# An antibody Fv against a SirA family protein from Tistrella

Target sequence: MQAGTTGAGEPQSPGNFQAPGNPQAPANPQAPGNPDGPVALVVDAEGLVCPWPVLKARKALNTLAAGAVIEVIATDPASYIDIPAFCDTGGHVLLDQRRDGPRFVYRVRKGAGD

Starting Fv: VH: QVQLQESGPGLVKPSETLSLTCTVSGFSISGYYWHWVRQAPGKGLEWLGVIGHGIFDYYNTPFTSRLTISVDTSKNQFSLKLSSVTAADTAVYYCARLYDFAFDHWGQGTLVTVSS VL: EIVLTQSPDFQSVTPKEKVTITCRASQSVFEFLHWYQQKPDQSPKLLIKHASTLESGIPSRFSGSGSGTDFTLTINSLEAEDAATYYCQQQFSRPATFGQGTKLEIK

The two are predicted to dock like this:
Amino acid sequence: MQAGTTGAGEPQSPGNFQAPGNPQAPANPQAPGNPDGPVALVVDAEGLVCPWPVLKARKALNTLAAGAVIEVIATDPASYIDIPAFCDTGGHVLLDQRRDGPRFVYRVRKGAGD
Amino acid sequence: QVQLQESGPGLVKPSETLSLTCTVSGFSISGYYWHWVRQAPGKGLEWLGVIGHGIFDYYNTPFTSRLTISVDTSKNQFSLKLSSVTAADTAVYYCARLYDFAFDHWGQGTLVTVSS
Amino acid sequence: EIVLTQSPDFQSVTPKEKVTITCRASQSVFEFLHWYQQKPDQSPKLLIKHASTLESGIPSRFSGSGSGTDFTLTINSLEAEDAATYYCQQQFSRPATFGQGTKLEIK
Repeated sequence: MQAGTTGAGEPQSPGNFQAPGNPQAPANPQAPGNPDGPVALVVDAEGLVCPWPVLKARKALNTLAAGAVIEVIATDPASYIDIPAFCDTGGHVLLDQRRDGPRFVYRVRKGAGD
Repeated sequence: QVQLQESGPGLVKPSETLSLTCTVSGFSISGYYWHWVRQAPGKGLEWLGVIGHGIFDYYNTPFTSRLTISVDTSKNQFSLKLSSVTAADTAVYYCARLYDFAFDHWGQGTLVTVSS
Repeated sequence: EIVLTQSPDFQSVTPKEKVTITCRASQSVFEFLHWYQQKPDQSPKLLIKHASTLESGIPSRFSGSGSGTDFTLTINSLEAEDAATYYCQQQFSRPATFGQGTKLEIK
């Protein structure tokens, strides 16, 4: 289980969301990501409800090469379950999952894919 | 492997409360959506509602006044209570996991008969 | 709520035939449409997710296609064990809804 917050198995473990780290340059899904590192695209899903945050994230990743990182910003609490599940089944790496006030912020690295 | 098992009384009297529990093994109940679906004898599938632990719940419109879904994380269980039942509530009740928008695991189902 | 209408309701089929079942949604569900198989006295089993993705462990004779409002489940060479009721299901909008089911029987 992640320090600070939850992933596919658990949405909330520690209290406040916090996942600082280095920019995500390597493709290693096991290392903690750098949530402040460069992102190829910011996906704005504020105000949108399930399943729109996943739909927009998938669309964004489809425009990018493997290894690219997107940031997804959502307000629907369902995204806290949906985004990790999407990453797991799609072969993407969830680098960061945090709550920032009324927002949920995710960093996702596109996997090699088929 | 993930397993879901429904349990509870198979016979409930009209006007009383139907109460079922789904025991989950193989994964933590946190981090997933847990649903109840039912099927009246010889009929199709009817979705009842969902709970996402610590996130939200949502009940199908005909059931909003009678249905409660709850989670007990210490027992890795989620439960259904349906009040004021009638013969129309006789059905096989399934619990199911929603993952990446599909029901990938289902319990075996339990028949609940509403009869005097 | 989104209504899913399957066709046909019932079909009697011969082994090795190609079988096509359709599902039409009353409004777009994009690719959030899934197919389940239910054999008598068993729980449903996920066959196809997201319109066209075959679930792990499902035989390749099953395939799915479509997006938006019109979806098709195809069994390319029917086997006797495929006699079952098939349901489409959408997860685009709450409440989740199922089609009315298509029962396949072996001739």

Each chain is numbered sequentially, rather than by an antibody scheme. H: and L: mark heavy- and light-chain residues, and unprefixed residues belong to the target. Every structure and outcome here comes from prediction, with nothing measured.

The site is largely helical. Initially, the light chain covers Pro51, Trp52 and Leu55 and forms a salt bridge to Arg58, while the heavy chain lies mainly along the stretch from Pro77 to Thr89. Each round mutates the parent sequence, meaning the best design so far, and is compared with it.

## CDR-H3 and the light-chain aromatics

Round 1 puts glycine in place of H:Tyr99, glutamine in place of H:Asp100 and glutamate in place of L:Phe92. The modelled interaction gets much weaker. In the parent sequence, both CDR-H3 residues rest against Ala85 and Thr89, with hydrogen bonds from H:Tyr99 to Asp88 and from H:Asp100 to Thr89. L:Phe92, in CDR-L3, covers Pro51 and Trp52. The variant cannot be placed reliably on the target. Removing aromatic rings and bringing charge to a nonpolar patch are plausible causes, but their effects cannot be separated.

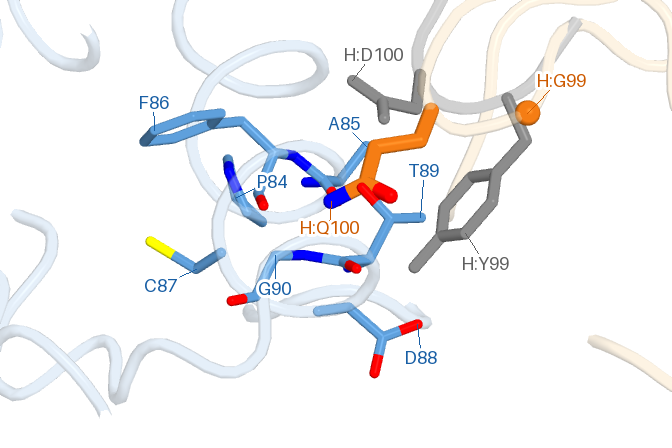
Glycine in place of H:Tyr99 and glutamine in place of H:Asp100 near Ala85, Asp88 and Thr89, with old side chains gray, new ones orange and target residues blue. Only one of the repeated predictions is pictured each time, with dashes for its possible hydrogen bonds; the description keeps to bonds found in a majority of the models.

Round 2 tries methionine in place of L:Phe30, in CDR-L1, and comes out far behind in the prediction. The phenylalanine lies against Trp52 and Leu55, whereas methionine yields no dependable binding geometry. Its flexible chain may support this patch less well than a more rigid side chain.

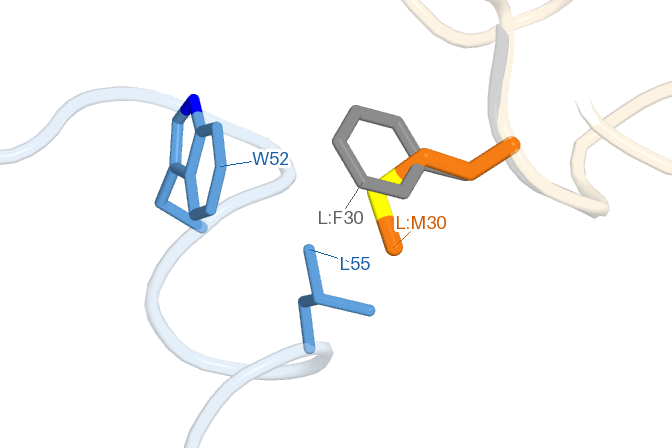
Methionine in place of L:Phe30, beside Trp52 and Leu55.

## The heavy chain around Ile81

In round 3, alanine in place of H:Tyr33, in CDR-H1, is predicted to be advantageous and is carried forward. The tyrosine contacts Ile81 and Asp82, hydrogen-bonding to Asp82 and the Ala78 backbone. Alanine only grazes Ile81. The binder repositions, bringing H:Phe56 onto Pro77 and Ile81, while H:Asp100 leaves Ala85 and L:Phe30 leaves Leu55. This suggests that a bulky residue can obstruct a better fit even while making good contacts of its own.

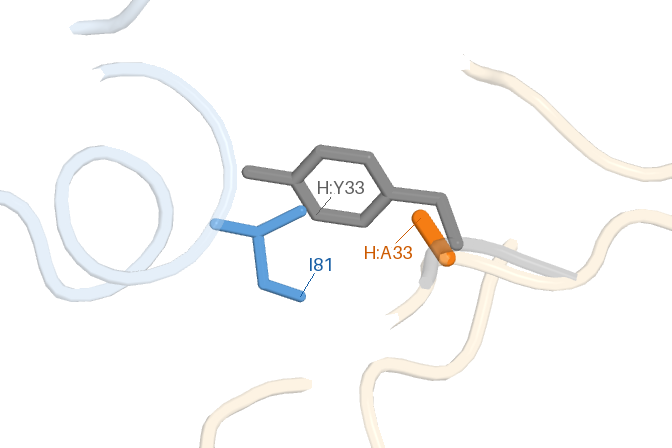
Alanine in place of H:Tyr33, beside Ile81.

Round 4, with glutamate in place of H:Asp57 in CDR-H2, scores above the parent sequence and replaces it. Aspartate brushes Thr5 and Gly9, and glutamate has no lasting partner. The gain seems indirect: as the binder shifts, H:Tyr58 hydrogen-bonds to Asp76 and L:Arg94 forms a salt bridge with it, although H:Ile55 comes off Ile81.

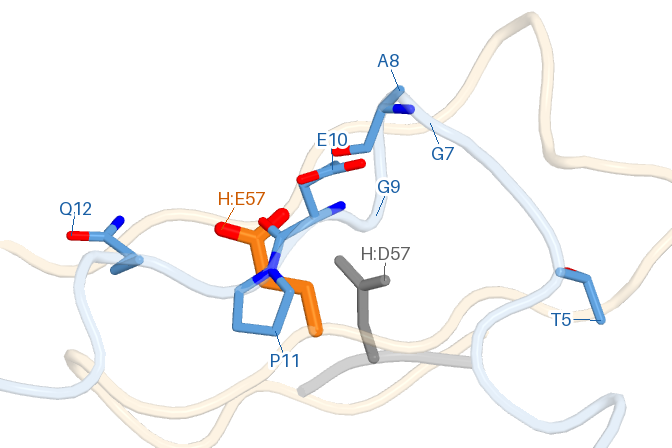
Glutamate in place of H:Asp57, with Thr5, Gly9 and their neighbours.

## CDR-H2 and the light-chain loops

Round 5 places tyrosine at H:Phe56, a mutation predicted to be very damaging. The phenylalanine ring sits against Pro77, Ala78 and Ile81, and the variant has no trustworthy placement. Tyrosine adds only a hydroxyl, so this nonpolar surface may lack either room or a hydrogen-bond partner for it.

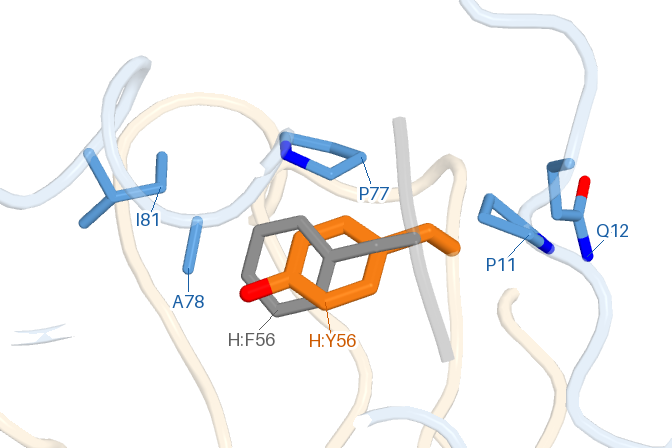
Tyrosine in place of H:Phe56, near Pro77, Ala78 and Ile81.

Round 6 combines tyrosine in place of H:Phe56, threonine in place of H:Glu57 and phenylalanine in place of L:Arg94. It scores far below the parent sequence, again without a reliable complex. H:Glu57 has no stable contact to lose, but phenylalanine cannot reproduce the salt bridge to Asp76. Since the tyrosine alone is so costly, little can be concluded about the other mutations.

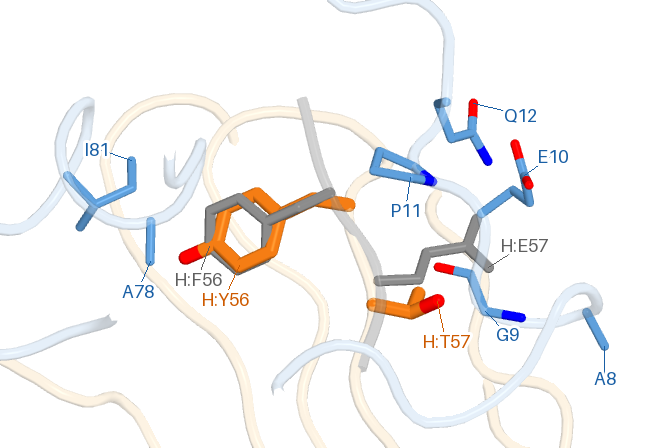
Tyrosine in place of H:Phe56 and threonine in place of H:Glu57, with Ala8 to Gln12, Ala78 and Ile81.

Round 7 introduces serine in place of H:His53, tryptophan in place of H:Tyr59 and valine in place of L:Phe32. The modelled interaction gets weaker. Neither CDR-H2 position holds the target before or after. In CDR-L1, L:Phe32 presses on Pro51 and Leu55, which the shorter valine scarcely reaches. The binder moves, bringing H:Ile55 onto Ile81 and L:Phe92 onto Leu55 but breaking the hydrogen bond from H:Tyr58 to Asp76. The missing ring is a likely contributor, though it is not tested alone.

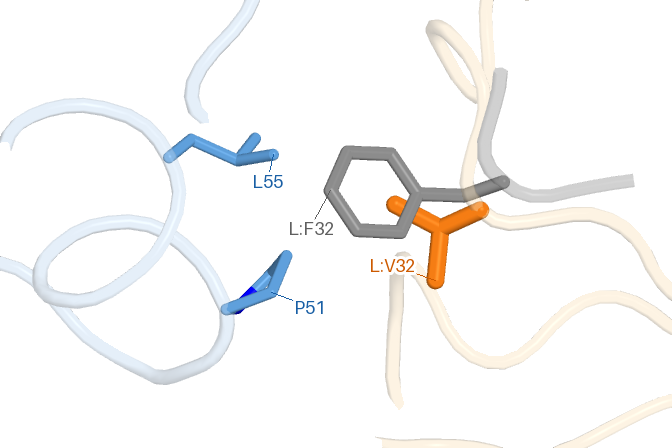
Valine in place of L:Phe32, beside Pro51 and Leu55.

In round 8, alanine in place of H:Gly54 is predicted to be severely harmful. The glycine makes no persistent target contact, yet the variant cannot be positioned with confidence. Contacts do not explain this; perhaps CDR-H2 needs a backbone conformation that glycine adopts more easily.

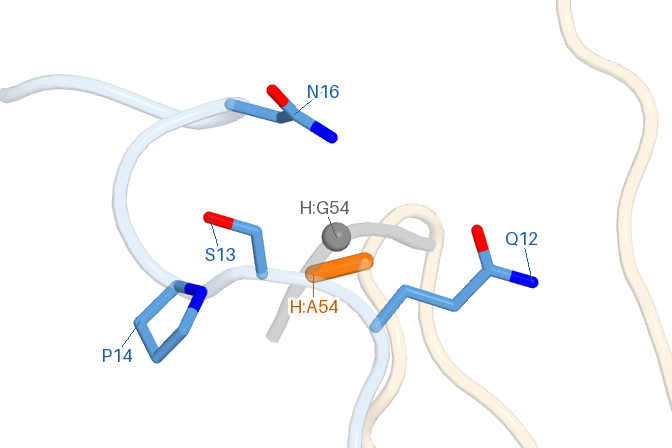
Alanine in place of H:Gly54, with Gln12, Ser13, Pro14 and Asn16.

## The rim at CDR-H1 and CDR-L3

Round 9 tests glutamate in place of H:Gly31 and comes out far behind in the prediction. Both residues merely skim Ile81, and the binder shifts. The contacts offer no clear cause, though added charge or reduced backbone freedom in CDR-H1 could matter.

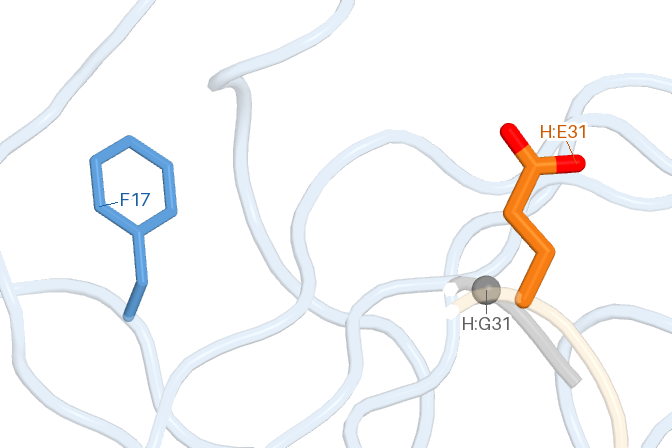
Glutamate in place of H:Gly31, with Phe17.

With tryptophan in place of neighbouring H:Ser30, round 10 scores below the parent sequence. Neither residue engages the target consistently. The binder does move, so the large ring may disturb the fit indirectly.

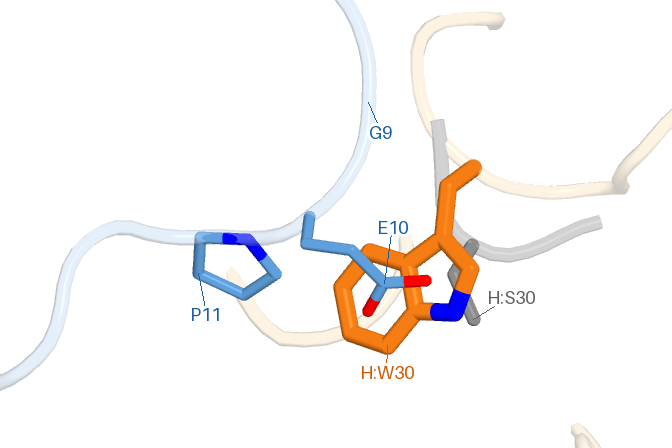
Tryptophan in place of H:Ser30, with Gly9, Glu10 and Pro11.

Round 11 puts serine in place of L:Arg94, in CDR-L3, and the modelled interaction gets much weaker. Arginine pairs with the negative charge of Asp76, whereas short, neutral serine finds no regular partner and the binder shifts. Reach, positive charge or both appear important here.

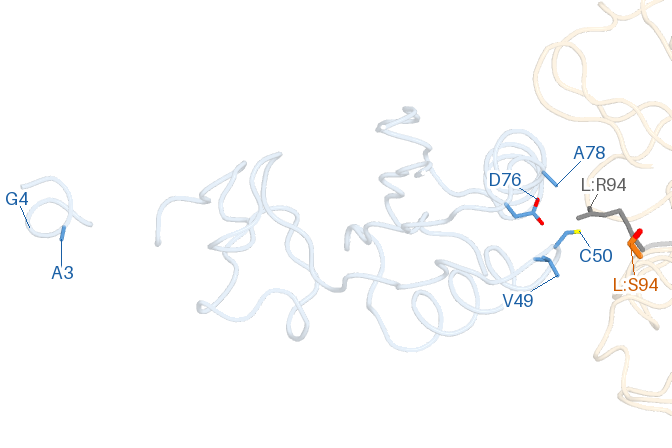
Serine in place of L:Arg94, with Val49, Cys50, Asp76 and Ala78.

In round 12, threonine in place of H:Ser30 is predicted to be harmless but no improvement, so the parent sequence stays. Despite some repositioning, threonine is as uninvolved with the target as serine. Together with round 10, this suggests that small polar residues suit the position.

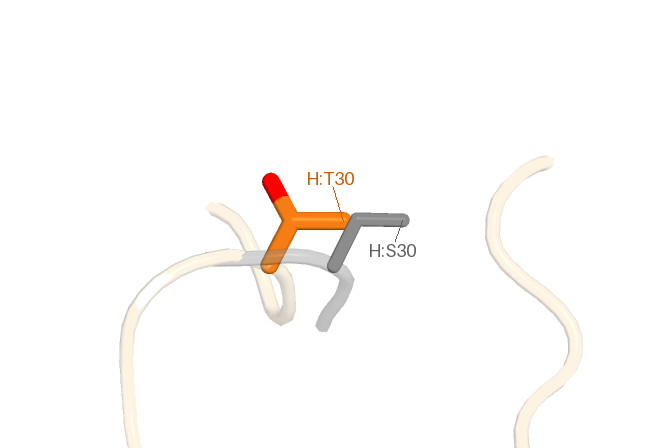
Threonine in place of H:Ser30, with no target residue near enough to draw.

## The helical face and the surrounding antibody loops

Round 13 tries tyrosine in place of H:Asp100, in CDR-H3. The modelled interaction gets stronger, and the mutation is kept. Aspartate by now engages only Thr89, through packing and a hydrogen bond. Tyrosine gives up that bond but, as the binder adjusts, lies against Val54, Ala85, Phe86 and Thr89. A broad ring probably suits this mostly nonpolar surface better than a short, charged side chain.

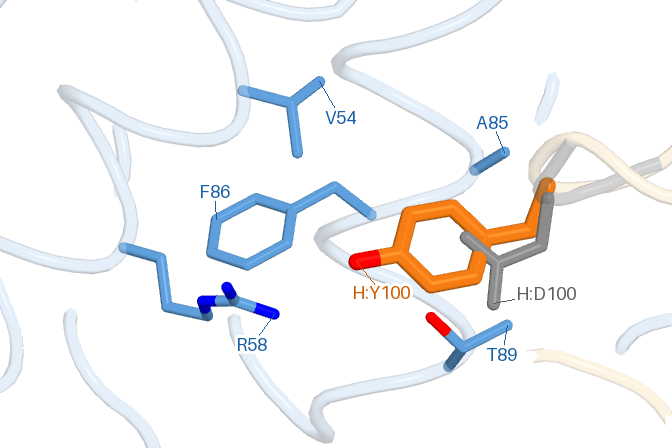
Tyrosine in place of H:Asp100, among Val54, Arg58, Ala85, Phe86 and Thr89.

Round 14 brings asparagine in place of H:Tyr32, alanine in place of H:Gly52 and isoleucine in place of L:Phe30. It comes out ahead in the prediction and becomes the parent sequence. In CDR-H1, the tyrosine brushes Met1, Ala8 and Ile81, and asparagine brushes only Ile81. In CDR-H2, alanine's methyl group turns a glancing contact with Ile81 into packing. The isoleucine stays against Trp52, so an aromatic ring is apparently unnecessary there.

The binder also shifts, returning H:Phe101 to Cys50, a contact present at the start, while H:Tyr58 and L:Arg94 both release Asp76. That salt bridge thus seems dispensable in this arrangement. No single mutation can be given the credit.

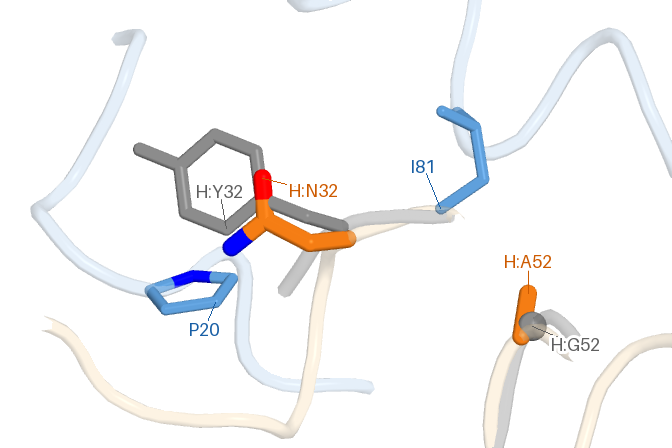
Asparagine in place of H:Tyr32 and alanine in place of H:Gly52, with Pro20 and Ile81.

In round 15, asparagine in place of H:Tyr59 is predicted to be tolerated, scoring about level with the parent sequence, which is retained. The binder moves, but neither residue maintains a target contact, consistent with a CDR-H2 position outside the interface.

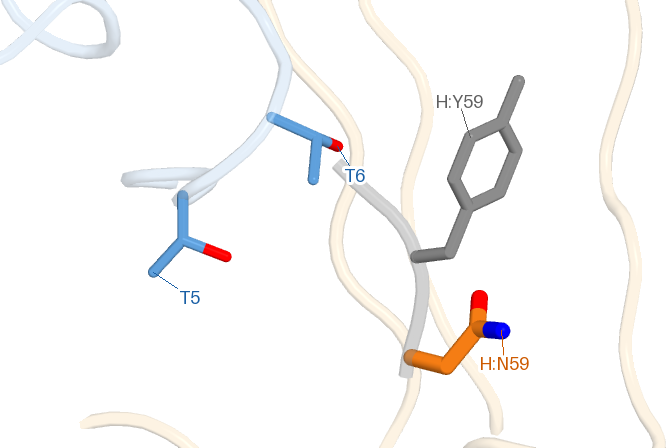
Asparagine in place of H:Tyr59, with Thr5 and Thr6.

## The whole interface

The best design is that of round 14, which comes out far ahead of the start and has a confidently predicted interface. It carries H:Asn32, H:Ala33, H:Ala52, H:Glu57, H:Tyr100 and L:Ile30.

Its sequence: VH: QVQLQESGPGLVKPSETLSLTCTVSGFSISGNAWHWVRQAPGKGLEWLGVIAHGIFEYYNTPFTSRLTISVDTSKNQFSLKLSSVTAADTAVYYCARLYYFAFDHWGQGTLVTVSS VL: EIVLTQSPDFQSVTPKEKVTITCRASQSVIEFLHWYQQKPDQSPKLLIKHASTLESGIPSRFSGSGSGTDFTLTINSLEAEDAATYYCQQQFSRPATFGQGTKLEIK

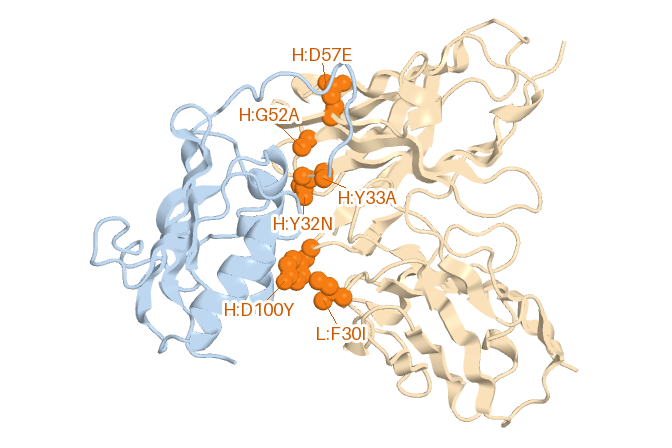
The final complex, with the target pale blue, the binder pale orange and side chains that differ from the start as orange spheres.

The predictions favor broad nonpolar coverage of this target. Around Pro77 and Ile81, that means H:Ile55 and H:Phe56, with small residues at H:33 and H:52. In CDR-H3 it means aromatic rings: H:Tyr99 on Ala85, H:Tyr100 spanning Val54 and Phe86, and H:Phe101 against Cys50, Pro51, Val54 and Asp82. The patch of Pro51, Trp52 and Leu55 takes L:Phe32, L:Phe92 and isoleucine or phenylalanine at L:30.

Polar contacts complete the modelled fit. L:Glu31 pairs with Arg58, H:Tyr99 hydrogen-bonds to Asp88, and L:Arg94 ends up resting on Met1 and hydrogen-bonding to its backbone.

The predictions also favor keeping glycine at H:31 and H:54, although these offer little direct contact. They argue against tyrosine at H:56, methionine at L:30, serine at L:94 and tryptophan at H:30. On the less direct evidence of combined mutations, they also discourage removing the rings at H:99, L:32 and L:92.